Student: The target is CD40 ligand, possibly just one domain of it: MARASFTQRLSNKEQPKFEMQRGEFPGHEHPHLMHKNETSVTAEKRQPIAAHLAGQRSSKPVSVLEWKTTMYGPMNNKSISYQDGKLKVKEAGLYYIYSQVSFCTKAATSAPFTLYIYLYLPMEEDRLLMRGLDTYSTSTSSCNLQSIREGGVFKLREGDMVFVNVTDSTRVNYNHGSTYFGIFKL

The starting design is a 68-residue minibinder: DENIEDLAMWLLQAGPPELEVIVPRENGELIHLRNRIISDTDESVTKRVDWRKVGEDDWRLMYTLRIS

Co-folded model of the target and the binder:
Amino acid sequence: MARASFTQRLSNKEQPKFEMQRGEFPGHEHPHLMHKNETSVTAEKRQPIAAHLAGQRSSKPVSVLEWKTTMYGPMNNKSISYQDGKLKVKEAGLYYIYSQVSFCTKAATSAPFTLYIYLYLPMEEDRLLMRGLDTYSTSTSSCNLQSIREGGVFKLREGDMVFVNVTDSTRVNYNHGSTYFGIFKL
Amino acid sequence: DENIEDLAMWLLQAGPPELEVIVPRENGELIHLRNRIISDTDESVTKRVDWRKVGEDDWRLMYTLRIS
């Protein structure tokens, strides 16, 4: 019987130990091994303008997927906020925007599954930023798990919001690490 | 290049399990960053961030993080 991996069990661990090693990168005068005694790296010291959210199952089918913060990836609320499936940026600039959606495909009756990432525009149609399409389908009777991952760099204005749509939210797999949405400033 | 190092650390701690992105250094040079899980066992998970100049073939280590 296969055991669950450490990654799958990490969300239940109360006091994980973090061990960091530094390699070589130009602009670093003296790279060296960091000591094992560090129990955590505080988000305040090393937090860029960034967010990484896990999928949150909705009680009803939705077109705009909903998300939640993760234990190990706190969001910098002063720079990025989340509401109703949308990540909102407070600073203009270049951002890398990404999502992975894992989903179940059943028998030949399943339609192609598509991941969409939109820029919200209040006075006009939302602008499609990225689209990932899965054209592969197995015709088996059981649920086959697949994933689509998309990412790209986009210029955002102050207050811009981005969100994720999918073809059929009822097919989304919400197992740990399977479905996520995030953004960071370059 | 403090911004790139802060981003790399965030990728290891909070970011997606795998990502490759092109970012500019302070001097304008473009580099690839790549984070990935390199091992995941019953006792620990290890992740790393690598970098390379745009156009190079070989990756160089920036950070490794082991969580146990």

Where do they meet?

Tutor: All structures and outcomes here are computed, not measured. The binder's fourth strand pairs, backbone to backbone, with the target stretch from Lys17 to Glu24. Its first helix and first strand cover a largely hydrophobic surface around target Tyr96 and Phe184, while binder Ile4, Trp51 and Met62 gather around Phe25 in a target loop.

Student: What does Asp6Asn do in the binder's first helix?

Tutor: Predicted affinity is essentially unchanged, so the starting design remains the reference. Asp6 only grazes target Arg46 and Pro48. The neutral amide rests against target Lys45 and hydrogen-bonds to the Arg46 backbone, but losses elsewhere, including binder Arg66's salt bridge to target Glu19, may offset that.

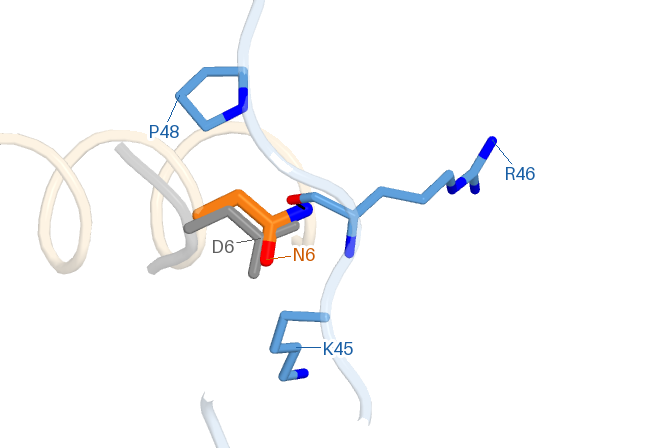
Asp6Asn is shown with the old side chain gray, the new one orange, and target Lys45, Arg46 and Pro48 blue. The close-ups each come from a single predicted structure, whose polar contacts are dashed; the text goes by what most predictions agree on, which may be fewer bonds.

Student: What about Leu11Ile, Ala14Gln and Glu43Met together?

Tutor: This candidate outperforms in silico and becomes the reference. In the helix, Ile11 settles against target Phe184, which leucine hardly reaches, while Gln14 gives up alanine's contact with target Gly73. Loop residue 43 stays marginal to the interface, and binder Glu18 loses its salt bridge to target Arg149. Better hydrophobic packing is a plausible reason, but no single substitution can take the credit.

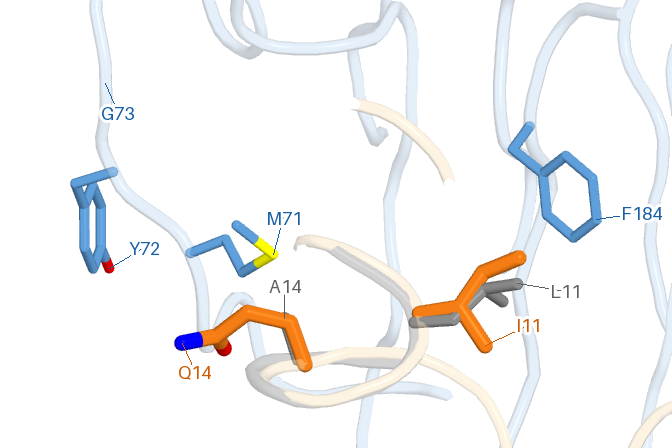
Ala14Gln and Leu11Ile appear with target Met71, Tyr72, Gly73 and Phe184.

Student: And Gly15Tyr, in the loop after the helix?

Tutor: Predicted affinity decreases sharply. Glycine lies just within reach of target His52 and Tyr98, and with tyrosine the binder cannot be placed reliably. There may be no room for a ring, or the turn may need glycine's backbone freedom.

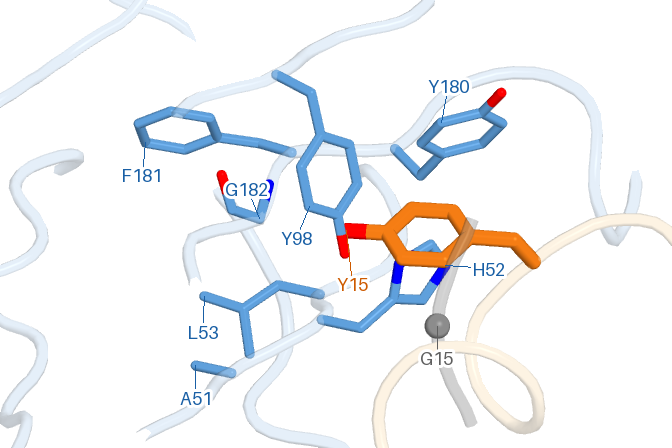
Gly15Tyr is laid onto the earlier design's pose, near target His52, Tyr98 and Tyr180.

Student: How does Trp10Phe fare in the helix?

Tutor: The modelled interaction gets weaker. Tryptophan spans target Pro48, Ala50, Ala51, His52 and Phe184. Phenylalanine no longer reaches Ala51 or His52, suggesting that this broad patch suits the larger double ring.

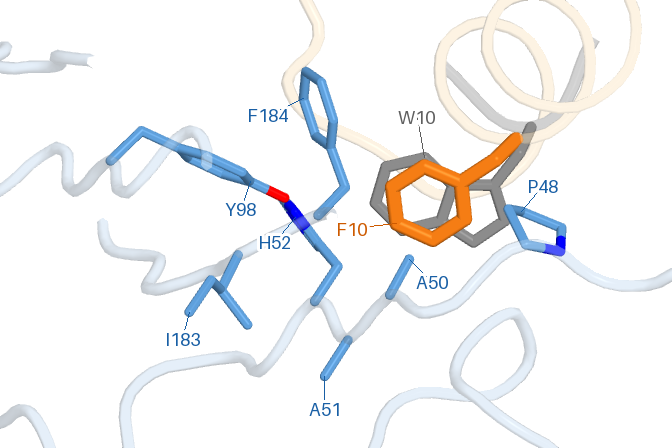
Trp10Phe faces target Pro48, Ala50, Ala51, His52 and Phe184.

Student: What happens with Ile4Trp, near the start of that helix?

Tutor: Predicted affinity increases, and this candidate becomes the reference. Isoleucine contacts target Phe25, whereas tryptophan covers both Phe25 and Pro26. Aromatic faces pack well against proline rings, which may explain the gain. Binder Arg25 and Ile31 lose contact with target Phe25, but binder Val23 and Pro24 pick up target Leu186 and Leu94, respectively.

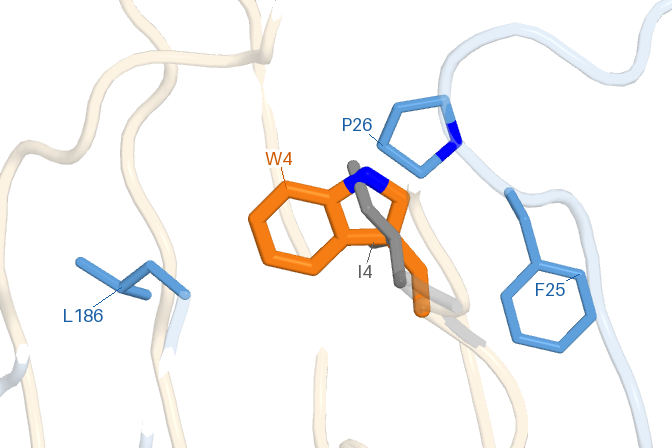
Ile4Trp is drawn with target Phe25, Pro26 and Leu186.

Student: And Arg25Asn, in the binder's first strand?

Tutor: It is expected to hurt. Arginine lies against target Pro26, while asparagine only brushes Pro26 and Gly27. The shorter side chain probably lacks the reach to cover that loop.

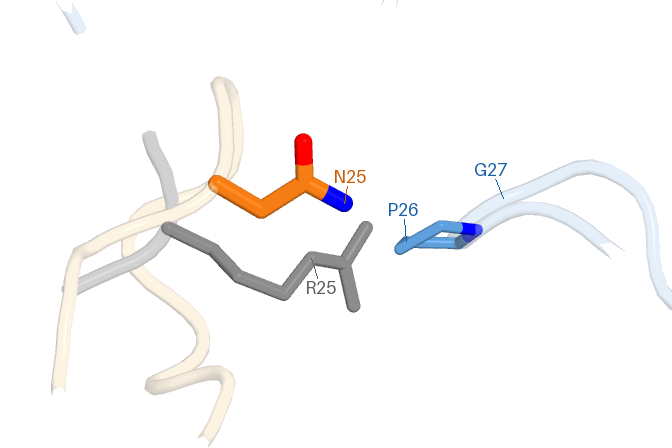
Arg25Asn appears beside target Pro26 and Gly27.

Student: What does Leu7Gly do in the helix?

Tutor: The modelled interaction gets much weaker. Leucine sits against target Phe184, and the glycine candidate has no dependable pose. Removing the side chain likely leaves a hydrophobic gap, and glycine may also loosen the helix.

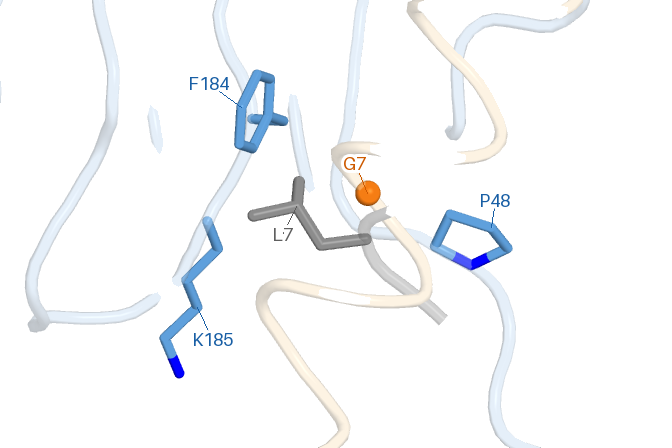
Leu7Gly is shown with target Pro48, Phe184 and Lys185.

Student: How about Ile67Thr, near the end of the fourth strand?

Tutor: It performs about equally in silico, so the reference keeps isoleucine. Ile67 touches target Phe6, Leu10 and Phe18, and the smaller, more polar threonine retains only Phe18. The contacts with the target helix therefore seem to add little.

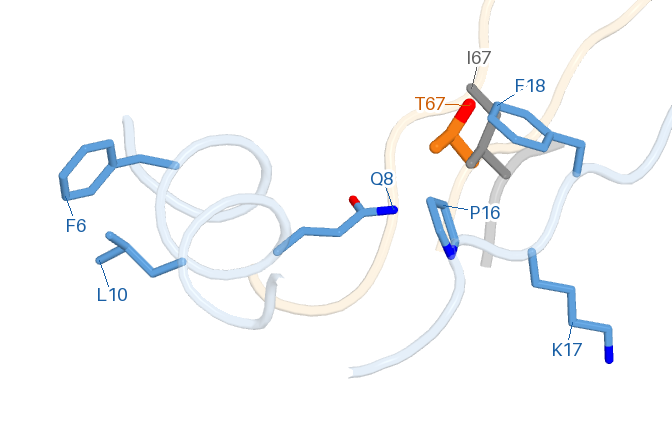
Ile67Thr is drawn near target Phe6, Leu10 and Phe18.

Student: What comes of Val21Tyr, Trp51Asn and Ser68Asp?

Tutor: Together they decrease predicted affinity greatly. In the first strand, Tyr21 loses valine's contact with target Tyr96. In the third, Asn51 keeps the hydrogen bond to the target Glu24 backbone and the contact with Pro26, but loses Phe25. Terminal Asp68 preserves backbone pairing with target Lys17. Lost packing against aromatic rings is a likely cause, though the substitutions' effects cannot be separated.

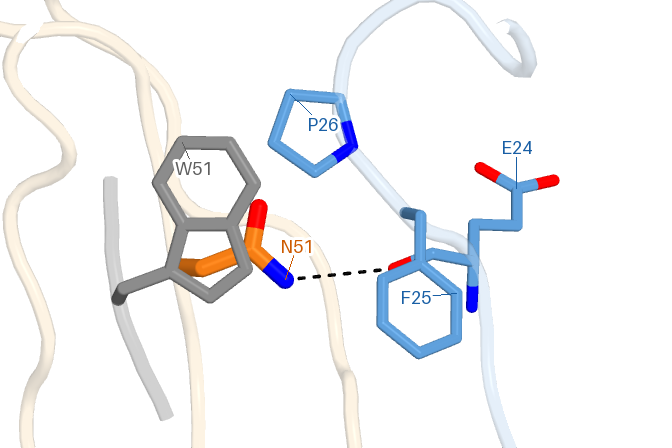
Trp51Asn appears with target Glu24, Phe25 and Pro26.

Student: And Glu18Tyr, Lys47Glu and Arg60His?

Tutor: That candidate underperforms by a wide margin in silico. Loop residue Glu18 leans on target Arg149, whereas tyrosine finds no stable partner. In the fourth strand, His60 replaces arginine's salt bridge to target Glu24 with a hydrogen bond. Third-strand residue 47 goes from no consistent contact to skimming target Ala2 and Arg3. Poorer charge matching may contribute, but the blame cannot be assigned individually.

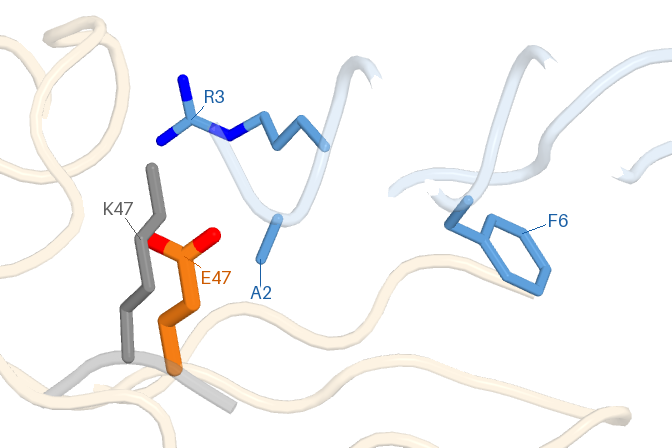
Lys47Glu is shown near target Ala2, Arg3 and Phe6.

Student: What about Leu7Phe, Ile67Tyr and Ser68Ala?

Tutor: The combination is expected to hurt badly. In the reference, Leu7 meets target Phe184, Ile67 meets target Phe6, Leu10 and Phe18, and Ser68 pairs with target Lys17. No trustworthy arrangement emerges for the candidate, so crowding by the larger rings is only a guess.

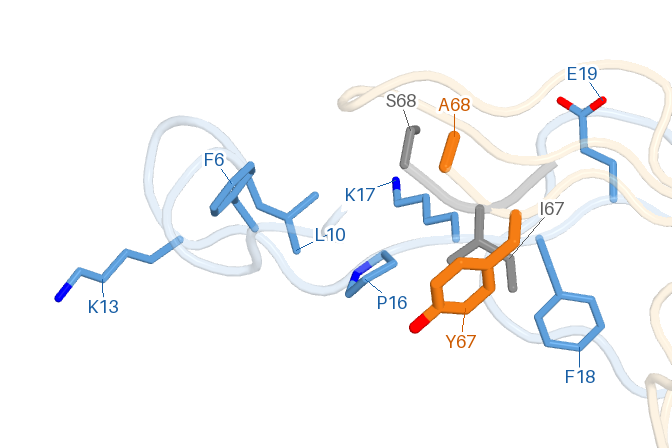
Ile67Tyr and Ser68Ala are drawn with target Phe6, Leu10, Lys17 and Phe18.

Student: How does Met62Leu do in the fourth strand?

Tutor: Predicted affinity decreases. The backbone hydrogen bond with target Gly23 survives, but methionine's packing against target Phe25 and Pro26 disappears, and binder Trp4 also loses Pro26. Branched leucine apparently cannot reach where the longer, flexible methionine does.

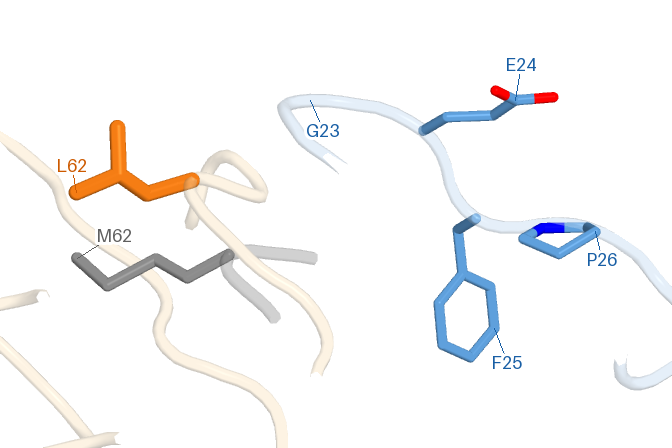
Met62Leu appears beside target Gly23, Glu24, Phe25 and Pro26.

Student: What of Asp6Trp, Gly15Phe and Pro16Thr?

Tutor: The modelled interaction becomes far weaker. In the reference, Asp6 forms a salt bridge with target Lys45, Gly15 lies near target His52, and binder Pro16 rests on target Tyr98 and Phe184. The candidate's placement is too uncertain to read new contacts. A ring at position 15 echoes Gly15Tyr, although losing the charge or the rigid proline could also matter.

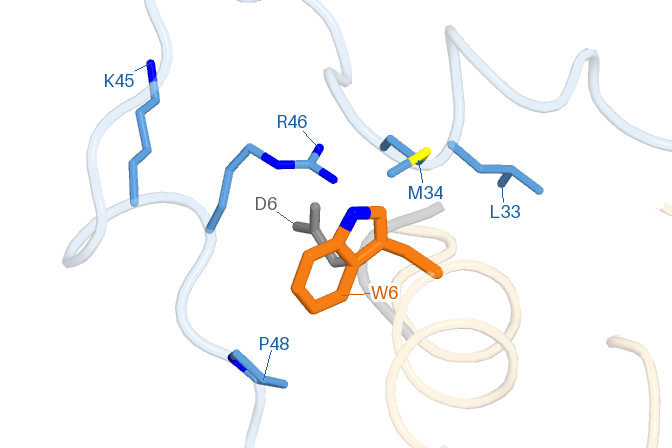
Asp6Trp is shown with target Lys45, Arg46 and Pro48.

Student: And Gln13Ser, Leu33Ser and Trp51Tyr?

Tutor: Predicted affinity drops steeply, and the binder shifts position. Tyr51 keeps target Phe25 but loses Pro26 and the hydrogen bond to the Glu24 backbone. Helix residue 13 trades a glancing contact with target Met20 for packing against target Leu10. Second-strand Leu33 scarcely meets target Phe184, and serine loses even that. The leucine might support the binder's own fold, but no individual cause is isolated.

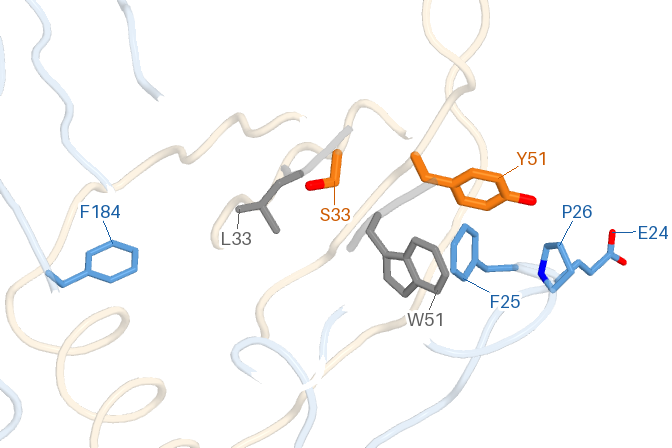
Trp51Tyr and Leu33Ser appear with target Glu24, Phe25, Pro26 and Phe184.

Student: What does Leu7Phe do alone?

Tutor: It strongly underperforms in silico. Phenylalanine keeps leucine's contact with target Phe184 and adds Tyr96 and Leu186, so its own contacts do not explain the result. However, binder Asp6 and Trp10 both lose target Pro48, and the salt bridge to target Lys45 breaks. The ring may nudge the helix out of place. Together with Leu7Gly, this suggests a narrow tolerance for size.

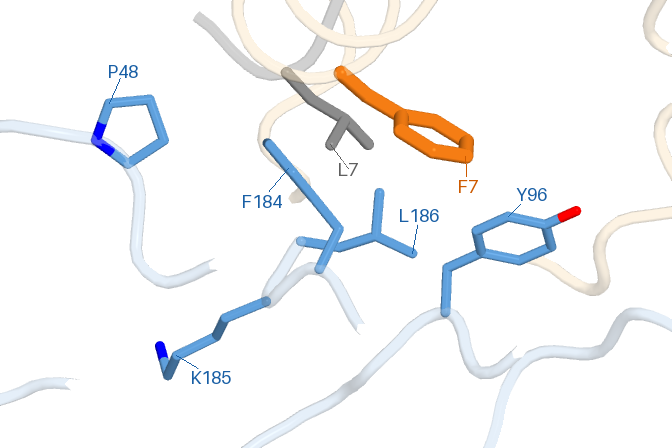
Leu7Phe is drawn among target Pro48, Tyr96, Phe184 and Leu186.

Student: Which design is best overall?

Tutor: The one carrying Ile4Trp, Leu11Ile, Ala14Gln and Glu43Met. It far outperforms the start in silico, and its interface is predicted with confidence.

Its sequence is: DENWEDLAMWILQQGPPELEVIVPRENGELIHLRNRIISDTDMSVTKRVDWRKVGEDDWRLMYTLRIS

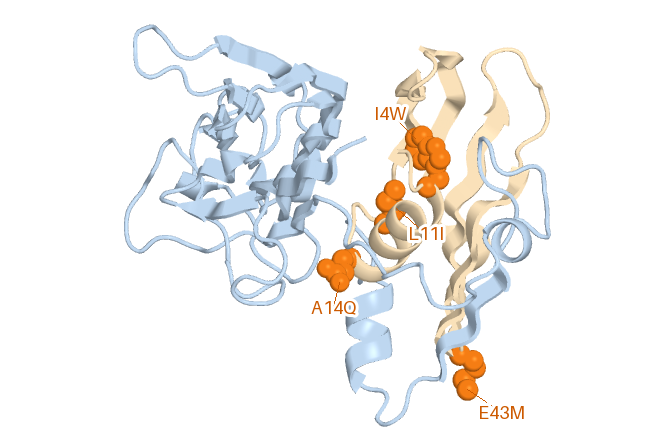
The final complex has the target in pale blue, the binder in pale orange, and side chains that differ from the start as orange spheres.

Student: So what does this target want from a binder?

Tutor: The predictions favor a strand paired along target Lys17 to Glu24, supported by two hydrophobic patches. Around target Phe25 and Pro26, they favor broad rings and long side chains: binder Trp4, Trp51, Met62 and Arg25. On the surface around target Phe184, they favor a large aromatic at binder position 10 and a medium aliphatic at 7, with Ile11, Pro16, Leu19 and Val21 completing the cover. Binder Asp6 and Arg60 offer complementary charges to target Lys45 and Glu24, though their individual value is uncertain, and position 67 tolerates threonine.

The predictions disfavor a ring in place of binder Gly15, either glycine or phenylalanine at 7, and shorter side chains at 10, 25 or 62. Added contacts appear most useful when the surrounding helix and strands can stay seated.